Scientist: The target is bacterial small ribosomal subunit protein bS20: MARRHKSAMKRMRQEQKRHLRNVSVKSSLKTFAKHVERFVDQKDVSHAETMLRKAMSAFDKAAGKGIIHPNKAARKKAALSRKVHALQRGA

The starting nanobody, numbered sequentially, is: QVQLQESGGGLVQPGGSLRLSCIASGRTLSLDAMGWFRQVPGKERTFVSGIDWRSGNTYYVNSVKGRFTISRDRAKNTVYLQMNSLKPEDTAVYYCAALDKVTDELYWGQGTQVTVSS

Predicted structure:
């Protein structure tokens, strides 16, 4: 059985690059979440809803690419959705 | 197109501290993120810490949280790694890495040796 040493080395080099890309993507997810929270604090329903949709898409994309765990993405999306939902109900 | 130069490695006793520096240079420098990796002989290079260039948000592998601090000086295109409470298992060659925003290329320095031993 032939050893696939070159394939393993390429996979490791790609993972190294992915670590730094993940830093950049994780930073953008924080920015999206902060914007949703800011609009909720301002009681700006329309911008909060629009920003929530953008944030949820970014979290889904990051989870699909393996940058964050799908369970973490689900928890973050649910938390932001609850805040916007509370704003919509006047709570 | 990006050139990286590390410095600050050396020999230190357990519990000691070192500060690594890495200067990025190049003609049209557009940094997305920078970070530090380390490699022990016979093992693969592993992520230690990274910093988002624009926001300054930082990230760490669990084994160095609370002991290592990454920071940057955007005016000098320099990233730092302050390493406190060093342990023998931190012994490695430390490599600076930079991700170019425009080319989406990953660049590496030549590495600096950190040795934590009596």
């Amino acid at each position: 059985m032939a050893r696939r040493h070159k394939s393993a080395m390429k996979r490791m080099r790609q993972e190294q690059k992915r670590h730094l890309r993940n830093v950049s993507v994780k930073s953008s997810l924080k920015t999206f979440a902060k914007h949703v929270e800011r609009f909720v604090d301002q009681k700006d329903v329309s911008h909060a809803e629009t920003m929530l949709r953008k944030a949820m898409s970014a979290f889904d994309k990051a989870a699909g690419k393996g940058i964050i765990h799908p369970n973490k993405a689900a928890r973050k999306k649910a938390a932001l959705s609850r805040k916007v939902h509370a704003l919509q109900r006047g709570a | 197109q990006v050139q990286l130069q590390e410095s600050g490695g050396g020999l230190v006793q357990p519990g000691g501290s070192l500060r690594l520096s890495c200067i990025a240079s190049g003609r049209t420098l557009s940094l997305d993120a920078m970070g530090w990796f380390r490699q022990v002989p016979g093992k693969e290079r592993t992520f230690v810490s990274g910093i988002d260039w624009r926001s300054g948000n930082t990230y760490y592998v669990n084994s160095v949280k609370g002991r290592f601090t990454i920071s940057r000086d955007r005016a000098k295109n320099t990233v730092y790694l302050q390493m406190n409470s060093l342990k023998p298992e931190d012994t490695a060659v430390y490599y600076c890495a930079a991700l170019d925003k425009v080319t989406d290329e990953l660049y590496w320095g030549q590495g600096t040796q950190v040795t934590v031993s009596s």

All structures and binding changes here are computed predictions, not measurements.

The first step is binder Asn57 to Asp, in CDR2, where Asn hydrogen-bonds to target Ser27. How would you characterise the effect?

Colleague: Favourable: predicted binding improves, and this becomes the template. Asp keeps the hydrogen bond and sits closer against Ser27. Its negative charge probably suits this lysine-rich helix.

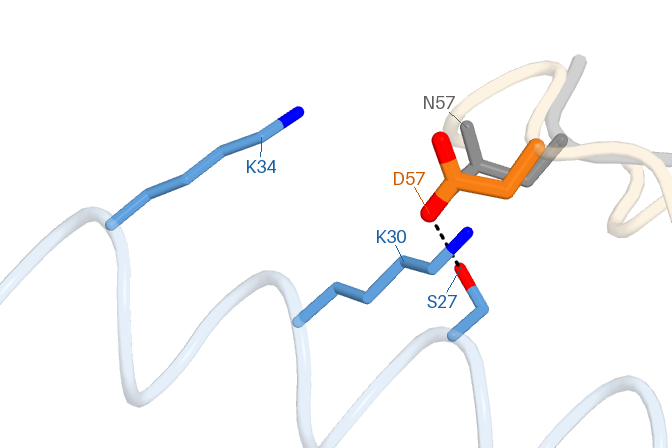
Asn57 to Asp near Ser27, Lys30 and Lys34, with the old side chain gray, the new one orange and target residues blue. In every panel, a dashed line is a polar contact in that particular model; the text counts only contacts that most of the models share.

Scientist: Binder Leu99 in CDR3 rests against target Lys17, Leu20 and Arg21. Is Leu99 to Gln positive, negative or null?

Colleague: Strongly negative in the prediction. Gln holds only Leu20, and small gains elsewhere don't compensate. Leucine likely suits the greasy patch formed by Leu20 and the stems of Lys17 and Arg21.

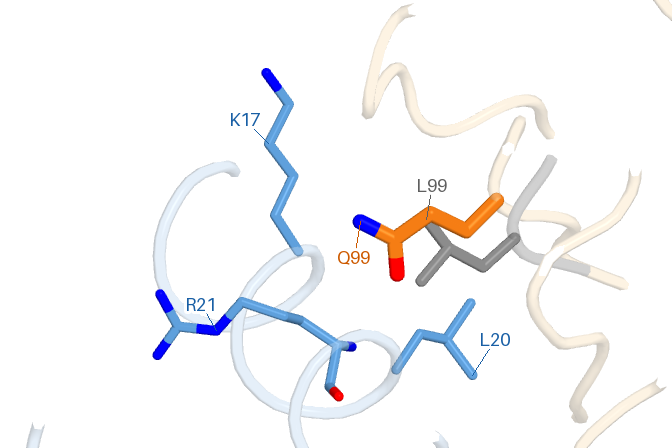
Leu99 to Gln, with target Lys17, Leu20 and Arg21.

Scientist: Take binder Leu99 to Phe, plus Ile51 to Pro in CDR2, where Ile grazes target Val23. Does binding rise?

Colleague: It doesn't; predicted binding falls sharply. Phe keeps leucine's partners and Pro meets Leu20 and Val23, but the binder shifts, losing framework contacts to target His19 and Val23 and one hydrogen bond to Ser27. Either the bulky ring or proline's rigid backbone could be responsible.

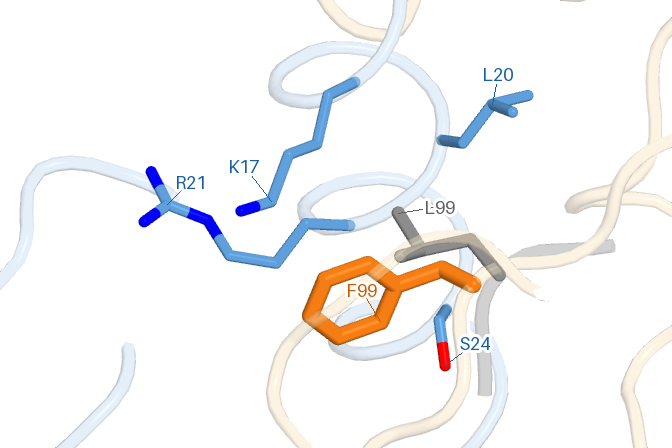
Leu99 to Phe near target Lys17, Leu20 and Arg21, with the old binder laid onto the new pose.

Scientist: Binder Asp32 in CDR1 hydrogen-bonds to target Ser24. With Asp32 to Thr and Leu99 to Val, how would the binder fare?

Colleague: Likely worse than the template. Thr hardly reaches Ser24, and Val retains only Leu20. Shorter reach at 99 may matter, but the substitutions can't be separated.

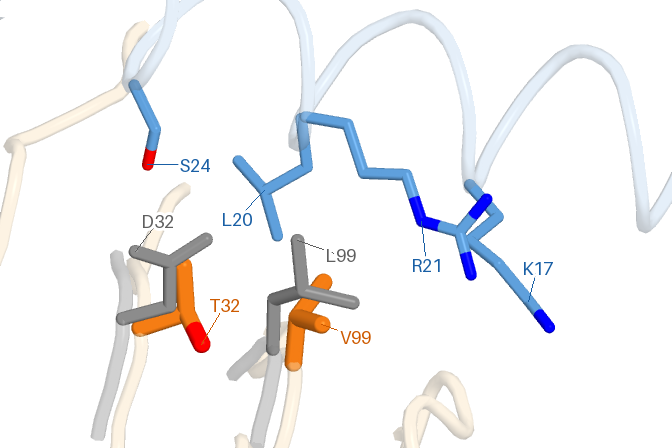
Leu99 to Val and Asp32 to Thr, with target Lys17, Leu20, Arg21 and Ser24.

Scientist: Binder Leu106 in CDR3 lies against target Gln16 and Lys17. Leu106 to Asp: gain, loss or wash?

Colleague: A predicted loss. Asp touches Lys17 without forming a salt bridge and gives up Gln16, which binder Arg45 picks up. Nonpolar cover seems more useful here than charge.

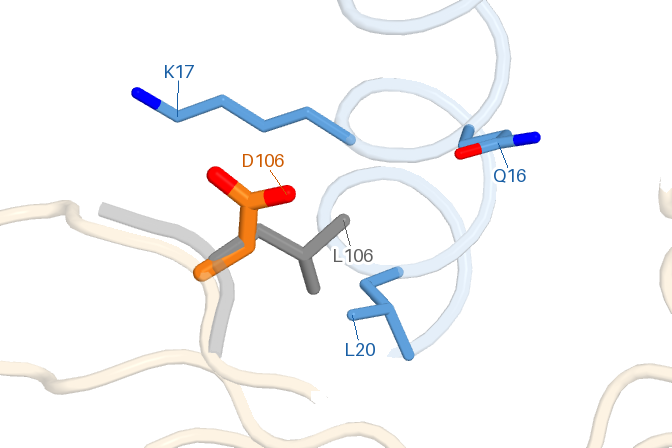
Leu106 to Asp, with target Gln16, Lys17 and Leu20.

Scientist: Binder Gly35 in CDR1 just brushes target Leu20, while Asp52 in CDR2 contacts and hydrogen-bonds to Ser27. What do Gly35 to Leu and Asp52 to Ser do?

Colleague: Predicted binding suffers badly, with no reliable placement of the binder. Leu may crowd the helix, or Ser may be a poorer partner for Ser27.

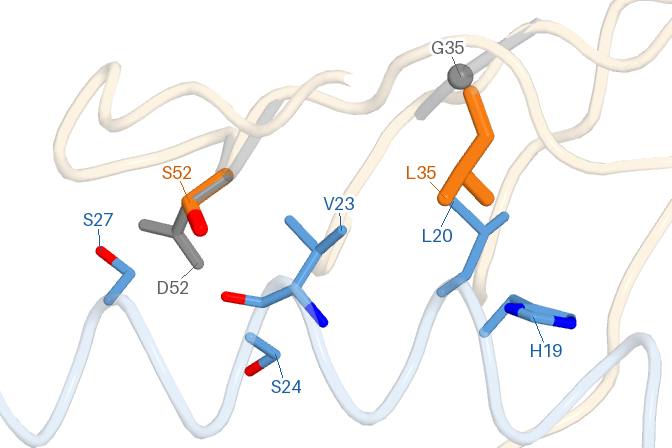
Asp52 to Ser and Gly35 to Leu, overlaid on the earlier pose near target Leu20, Val23 and Ser27.

Scientist: Binder Leu99 touches two basic target residues, Lys17 and Arg21. Is Leu99 to Glu positive, negative or null?

Colleague: Strongly negative: the model finds no convincing complex. Burying a charge against target Leu20 probably costs more than those neighbours repay.

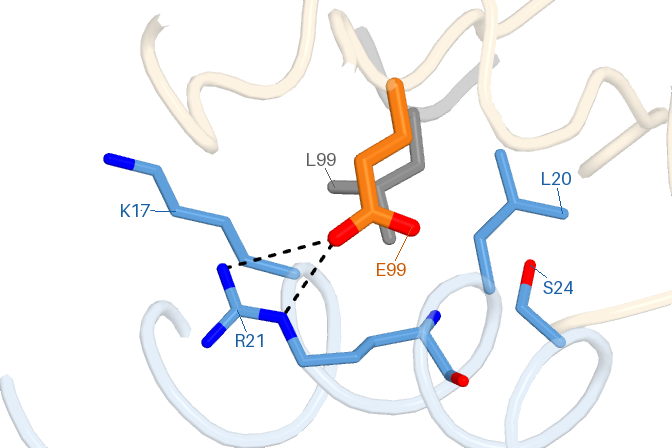
Leu99 to Glu, with target Lys17, Leu20 and Arg21.

Scientist: Do binder Asp32 to Thr and Gly35 to Asp, beside target Ser24 and Leu20 respectively, raise binding?

Colleague: They don't; expected binding drops steeply, and the pose is uncertain. A carboxylate against Leu20 is a plausible cause, though this pair can't establish that.

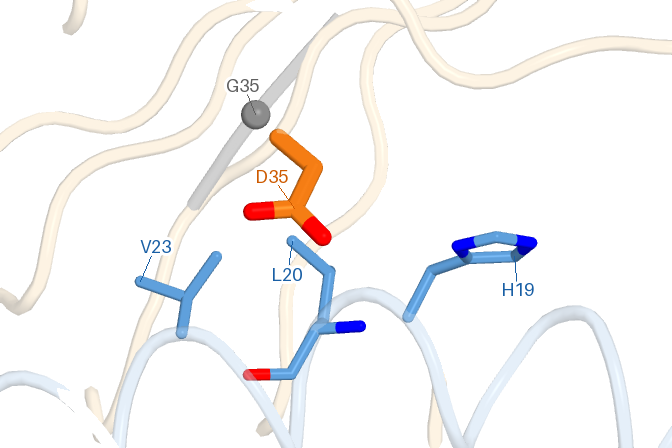
Gly35 to Asp, overlaid on the earlier pose near target His19, Leu20 and Val23.

Scientist: Binder Asp104 in CDR3 has a salt bridge to target Arg21 and a backbone hydrogen bond to Lys17. How would Asp104 to Tyr fare alongside Asp52 to Phe, at the Ser27 contact?

Colleague: Likely far worse than the template, with no dependable pose. Both swap small acids for large rings, which may cost polar bonds and crowd the helix.

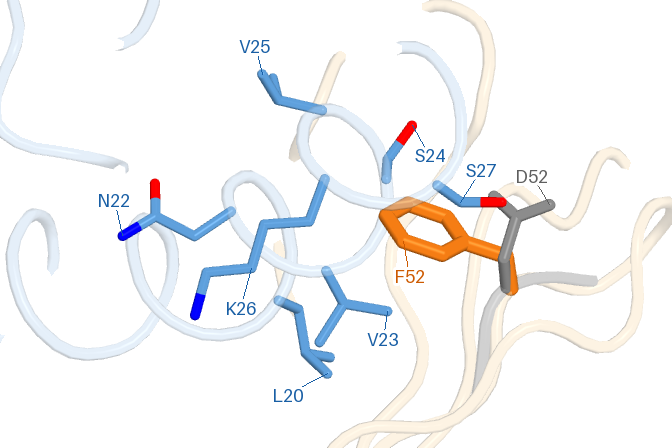
Asp52 to Phe, overlaid on the earlier pose near target Val23, Ser24 and Ser27.

Scientist: And binder Gly35 to Asp alone, next to target Leu20: gain, loss or wash?

Colleague: A large predicted loss, again without a settled pose. This substitution is enough by itself, presumably because Leu20 leaves little room for a side chain, especially a charged one.

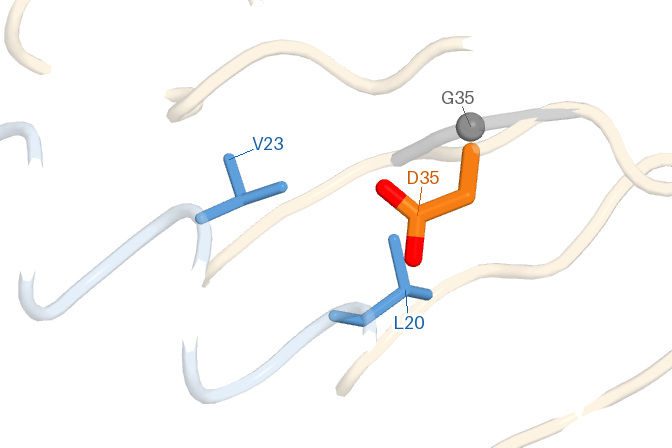
Gly35 to Asp, overlaid on the earlier pose with target Leu20 and Val23.

Scientist: In the binder's CDR2, Ser55 hydrogen-bonds to target Ser27, and Thr58 has no lasting contact. What is the effect of Ser55 to Thr with Thr58 to Ala?

Colleague: Favourable: predicted binding improves, and both join the template. Thr keeps the hydrogen bond, and Ala stays out of contact. Salt bridges appear from binder Asp57 to target Lys30 and from binder Asp104 to target Lys17. A subtle repositioning may explain this, but neither substitution can take sole credit.

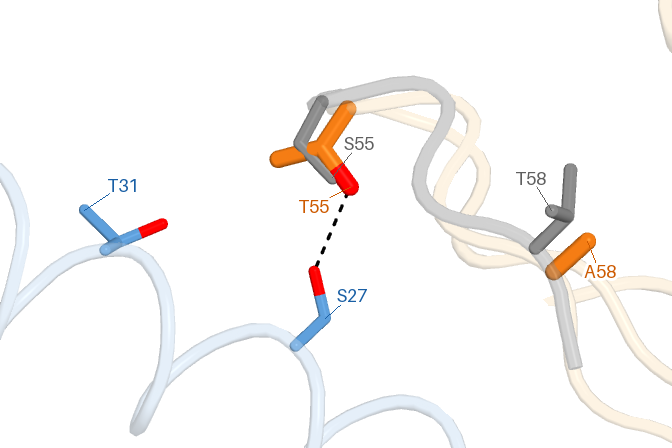
Ser55 to Thr and Thr58 to Ala, with target Ser27 and Thr31.

Scientist: Also in CDR2, binder Arg54 skims target Thr31, while Tyr59 covers Val23, Lys26 and Ser27 and hydrogen-bonds to Ser27's backbone. Are Arg54 to Tyr and Tyr59 to Ser positive, negative or null?

Colleague: Negative, as modelled. Tyr54 finds no steady partner, and Ser59 only grazes Val23 and Lys26. Losing the broad ring at 59 is the likelier cause.

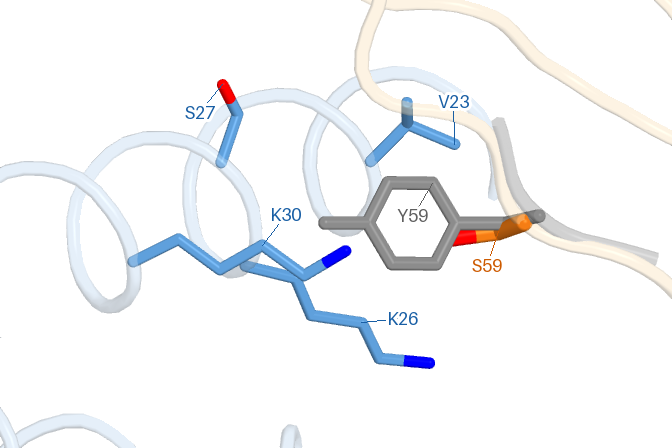
Tyr59 to Ser, with target Val23, Lys26 and Ser27.

Scientist: Does binder Tyr59 to His raise binding when paired with Asp104 to Tyr, replacing the acid that bridges target Lys17 and Arg21?

Colleague: It doesn't; predicted binding is much lower. His keeps Val23 and Lys26 but loses Ser27. Tyr104 keeps the backbone hydrogen bond and leans on Arg21, but both salt bridges go. Each loss probably contributes.

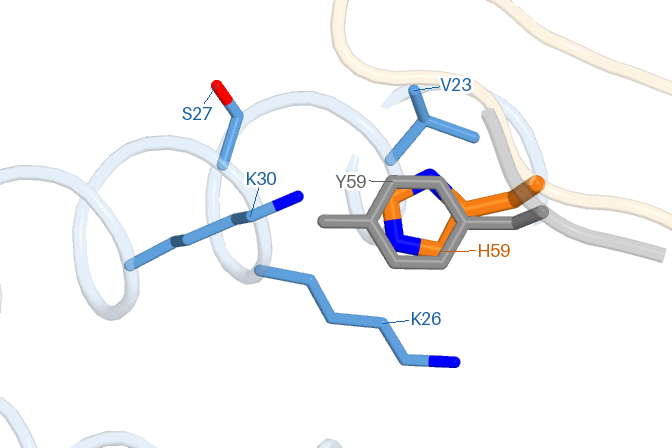
Tyr59 to His, with target Val23, Lys26 and Ser27.

Scientist: Binder Ala33 in CDR1 lightly touches target Leu20 and Val23. How would Ala33 to Phe fare with Tyr59 to Ser?

Colleague: Likely far worse than the template, with no credible placement. Ser removes the ring that covered Val23 and Lys26, and Phe may be too large for its space.

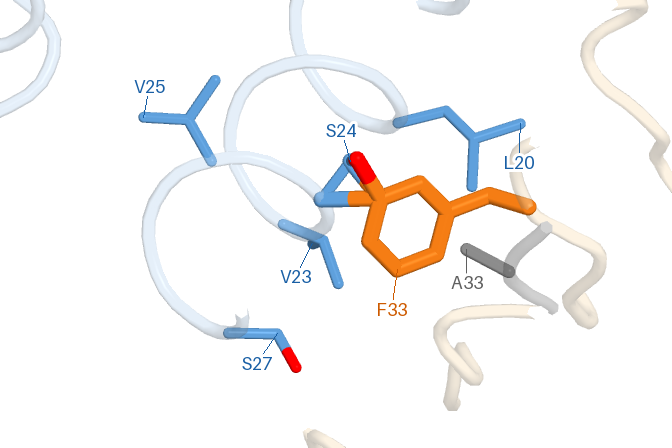
Ala33 to Phe, with target Leu20, Val23 and Ser24.

Scientist: Binder Gly50 in CDR2 also just brushes target Leu20 and Val23. Gly50 to Leu: gain, loss or wash?

Colleague: A heavy predicted loss, and the pose becomes unreliable. Glycine probably leaves the hollow these target residues occupy, so even a hydrophobic side chain gets in the way.

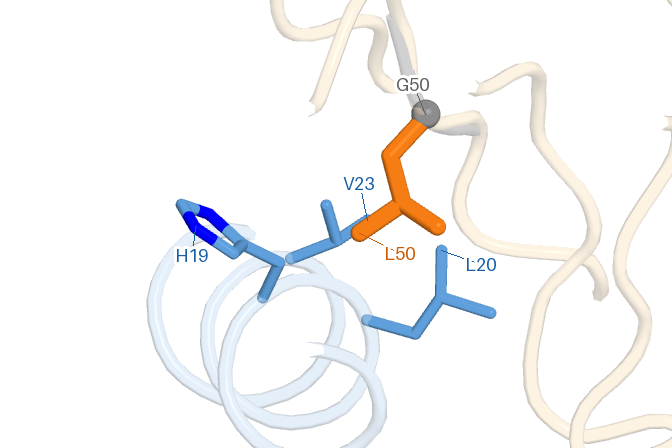
Gly50 to Leu, overlaid on the earlier pose near target His19, Leu20 and Val23.

Scientist: What is the effect of binder Asp52 to Gly, at that hydrogen bond to target Ser27?

Colleague: Very unfavourable for predicted binding. Gly makes only faint contact with Val23 and Ser27. Asp apparently provides both fit and polarity, and glycine may also loosen the loop.

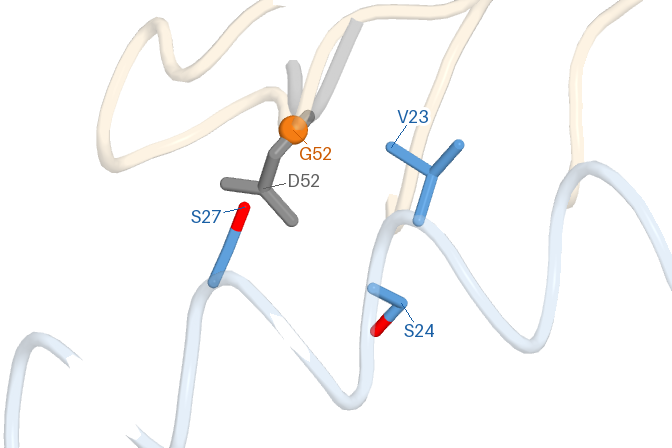
Asp52 to Gly, with target Val23, Ser24 and Ser27.

Scientist: Consider binder Asp32 to Leu, at the hydrogen bond to target Ser24, and Ala33 to Ser, beside Leu20 and Val23. Positive, negative or null?

Colleague: Positive in the prediction, so both enter the template. Leu rests against Ser24, while Ser33 hydrogen-bonds to Leu20's backbone and presses on Val23. A small hydroxyl seems to fit here, though the benefit belongs to the pair.

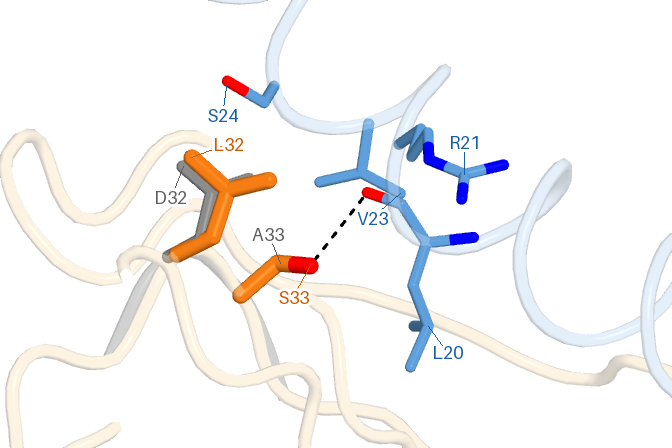
Ala33 to Ser and Asp32 to Leu, with target Leu20, Val23 and Ser24.

Scientist: Does binder Arg54 to Thr, at the glancing contact with target Thr31, raise binding?

Colleague: It doesn't; predicted binding is about flat, and the template keeps Arg. Thr makes no steady contact, suggesting this position contributes little.

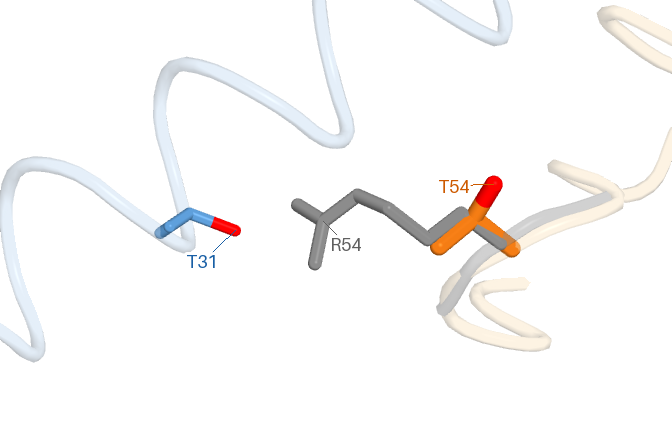
Arg54 to Thr, with target Thr31.

Scientist: Binder Leu32 now rests on target Ser24, and Leu99 still spans Lys17, Leu20 and Arg21. How would Leu32 to Phe with Leu99 to Gln fare?

Colleague: Likely far worse than the template. Phe loses Ser24. Gln touches Lys17 and Leu20 and hydrogen-bonds to the backbone of Lys17 and Arg21, but binder Asp104 loses its backbone bond, and binder Phe37 and Tyr59 each lose a contact. As earlier, Gln seems a poor replacement for leucine's nonpolar surface.

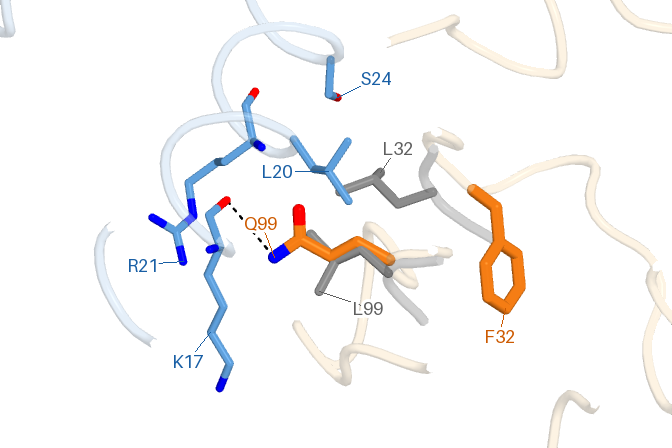
Leu99 to Gln and Leu32 to Phe, with target Lys17, Leu20, Arg21 and Ser24.

Scientist: Which design is best overall?

Colleague: The template carrying Asp32 to Leu, Ala33 to Ser, Ser55 to Thr, Asn57 to Asp and Thr58 to Ala. It has a confidently modelled interface and is predicted to bind far better than the start: QVQLQESGGGLVQPGGSLRLSCIASGRTLSLLSMGWFRQVPGKERTFVSGIDWRTGDAYYVNSVKGRFTISRDRAKNTVYLQMNSLKPEDTAVYYCAALDKVTDELYWGQGTQVTVSS

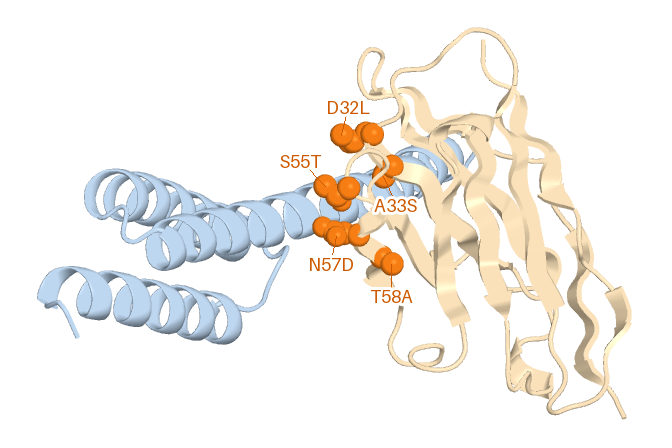
The final complex, with the target pale blue, the binder pale orange and side chains that differ from the start as orange spheres.

Scientist: So what does this target want from a binder?

Colleague: The predictions favor nonpolar cover along its helix: binder Leu99 over target Lys17, Leu20 and Arg21, binder Leu106 over Gln16 and Lys17, and binder Tyr59 across Val23, Lys26 and Ser27. The binder's framework Phe37, Phe47 and Trp108 add contacts around target Gln16 and His19, though none was varied.

They favor compact polar residues around target Ser27, namely binder Asp52, Thr55 and Asp57, and an acid at binder 104 for target Lys17 and Arg21. Binder Leu32 with Ser33 suits the stretch from target Leu20 to Ser24.

They argue for keeping binder Gly35 and Gly50, and against polar residues at 99, an acid at 106 and, less certainly, large rings at 33 or 52. Although the target is basic, acids appear to help only where they don't displace nonpolar contact or crowd its Leu20.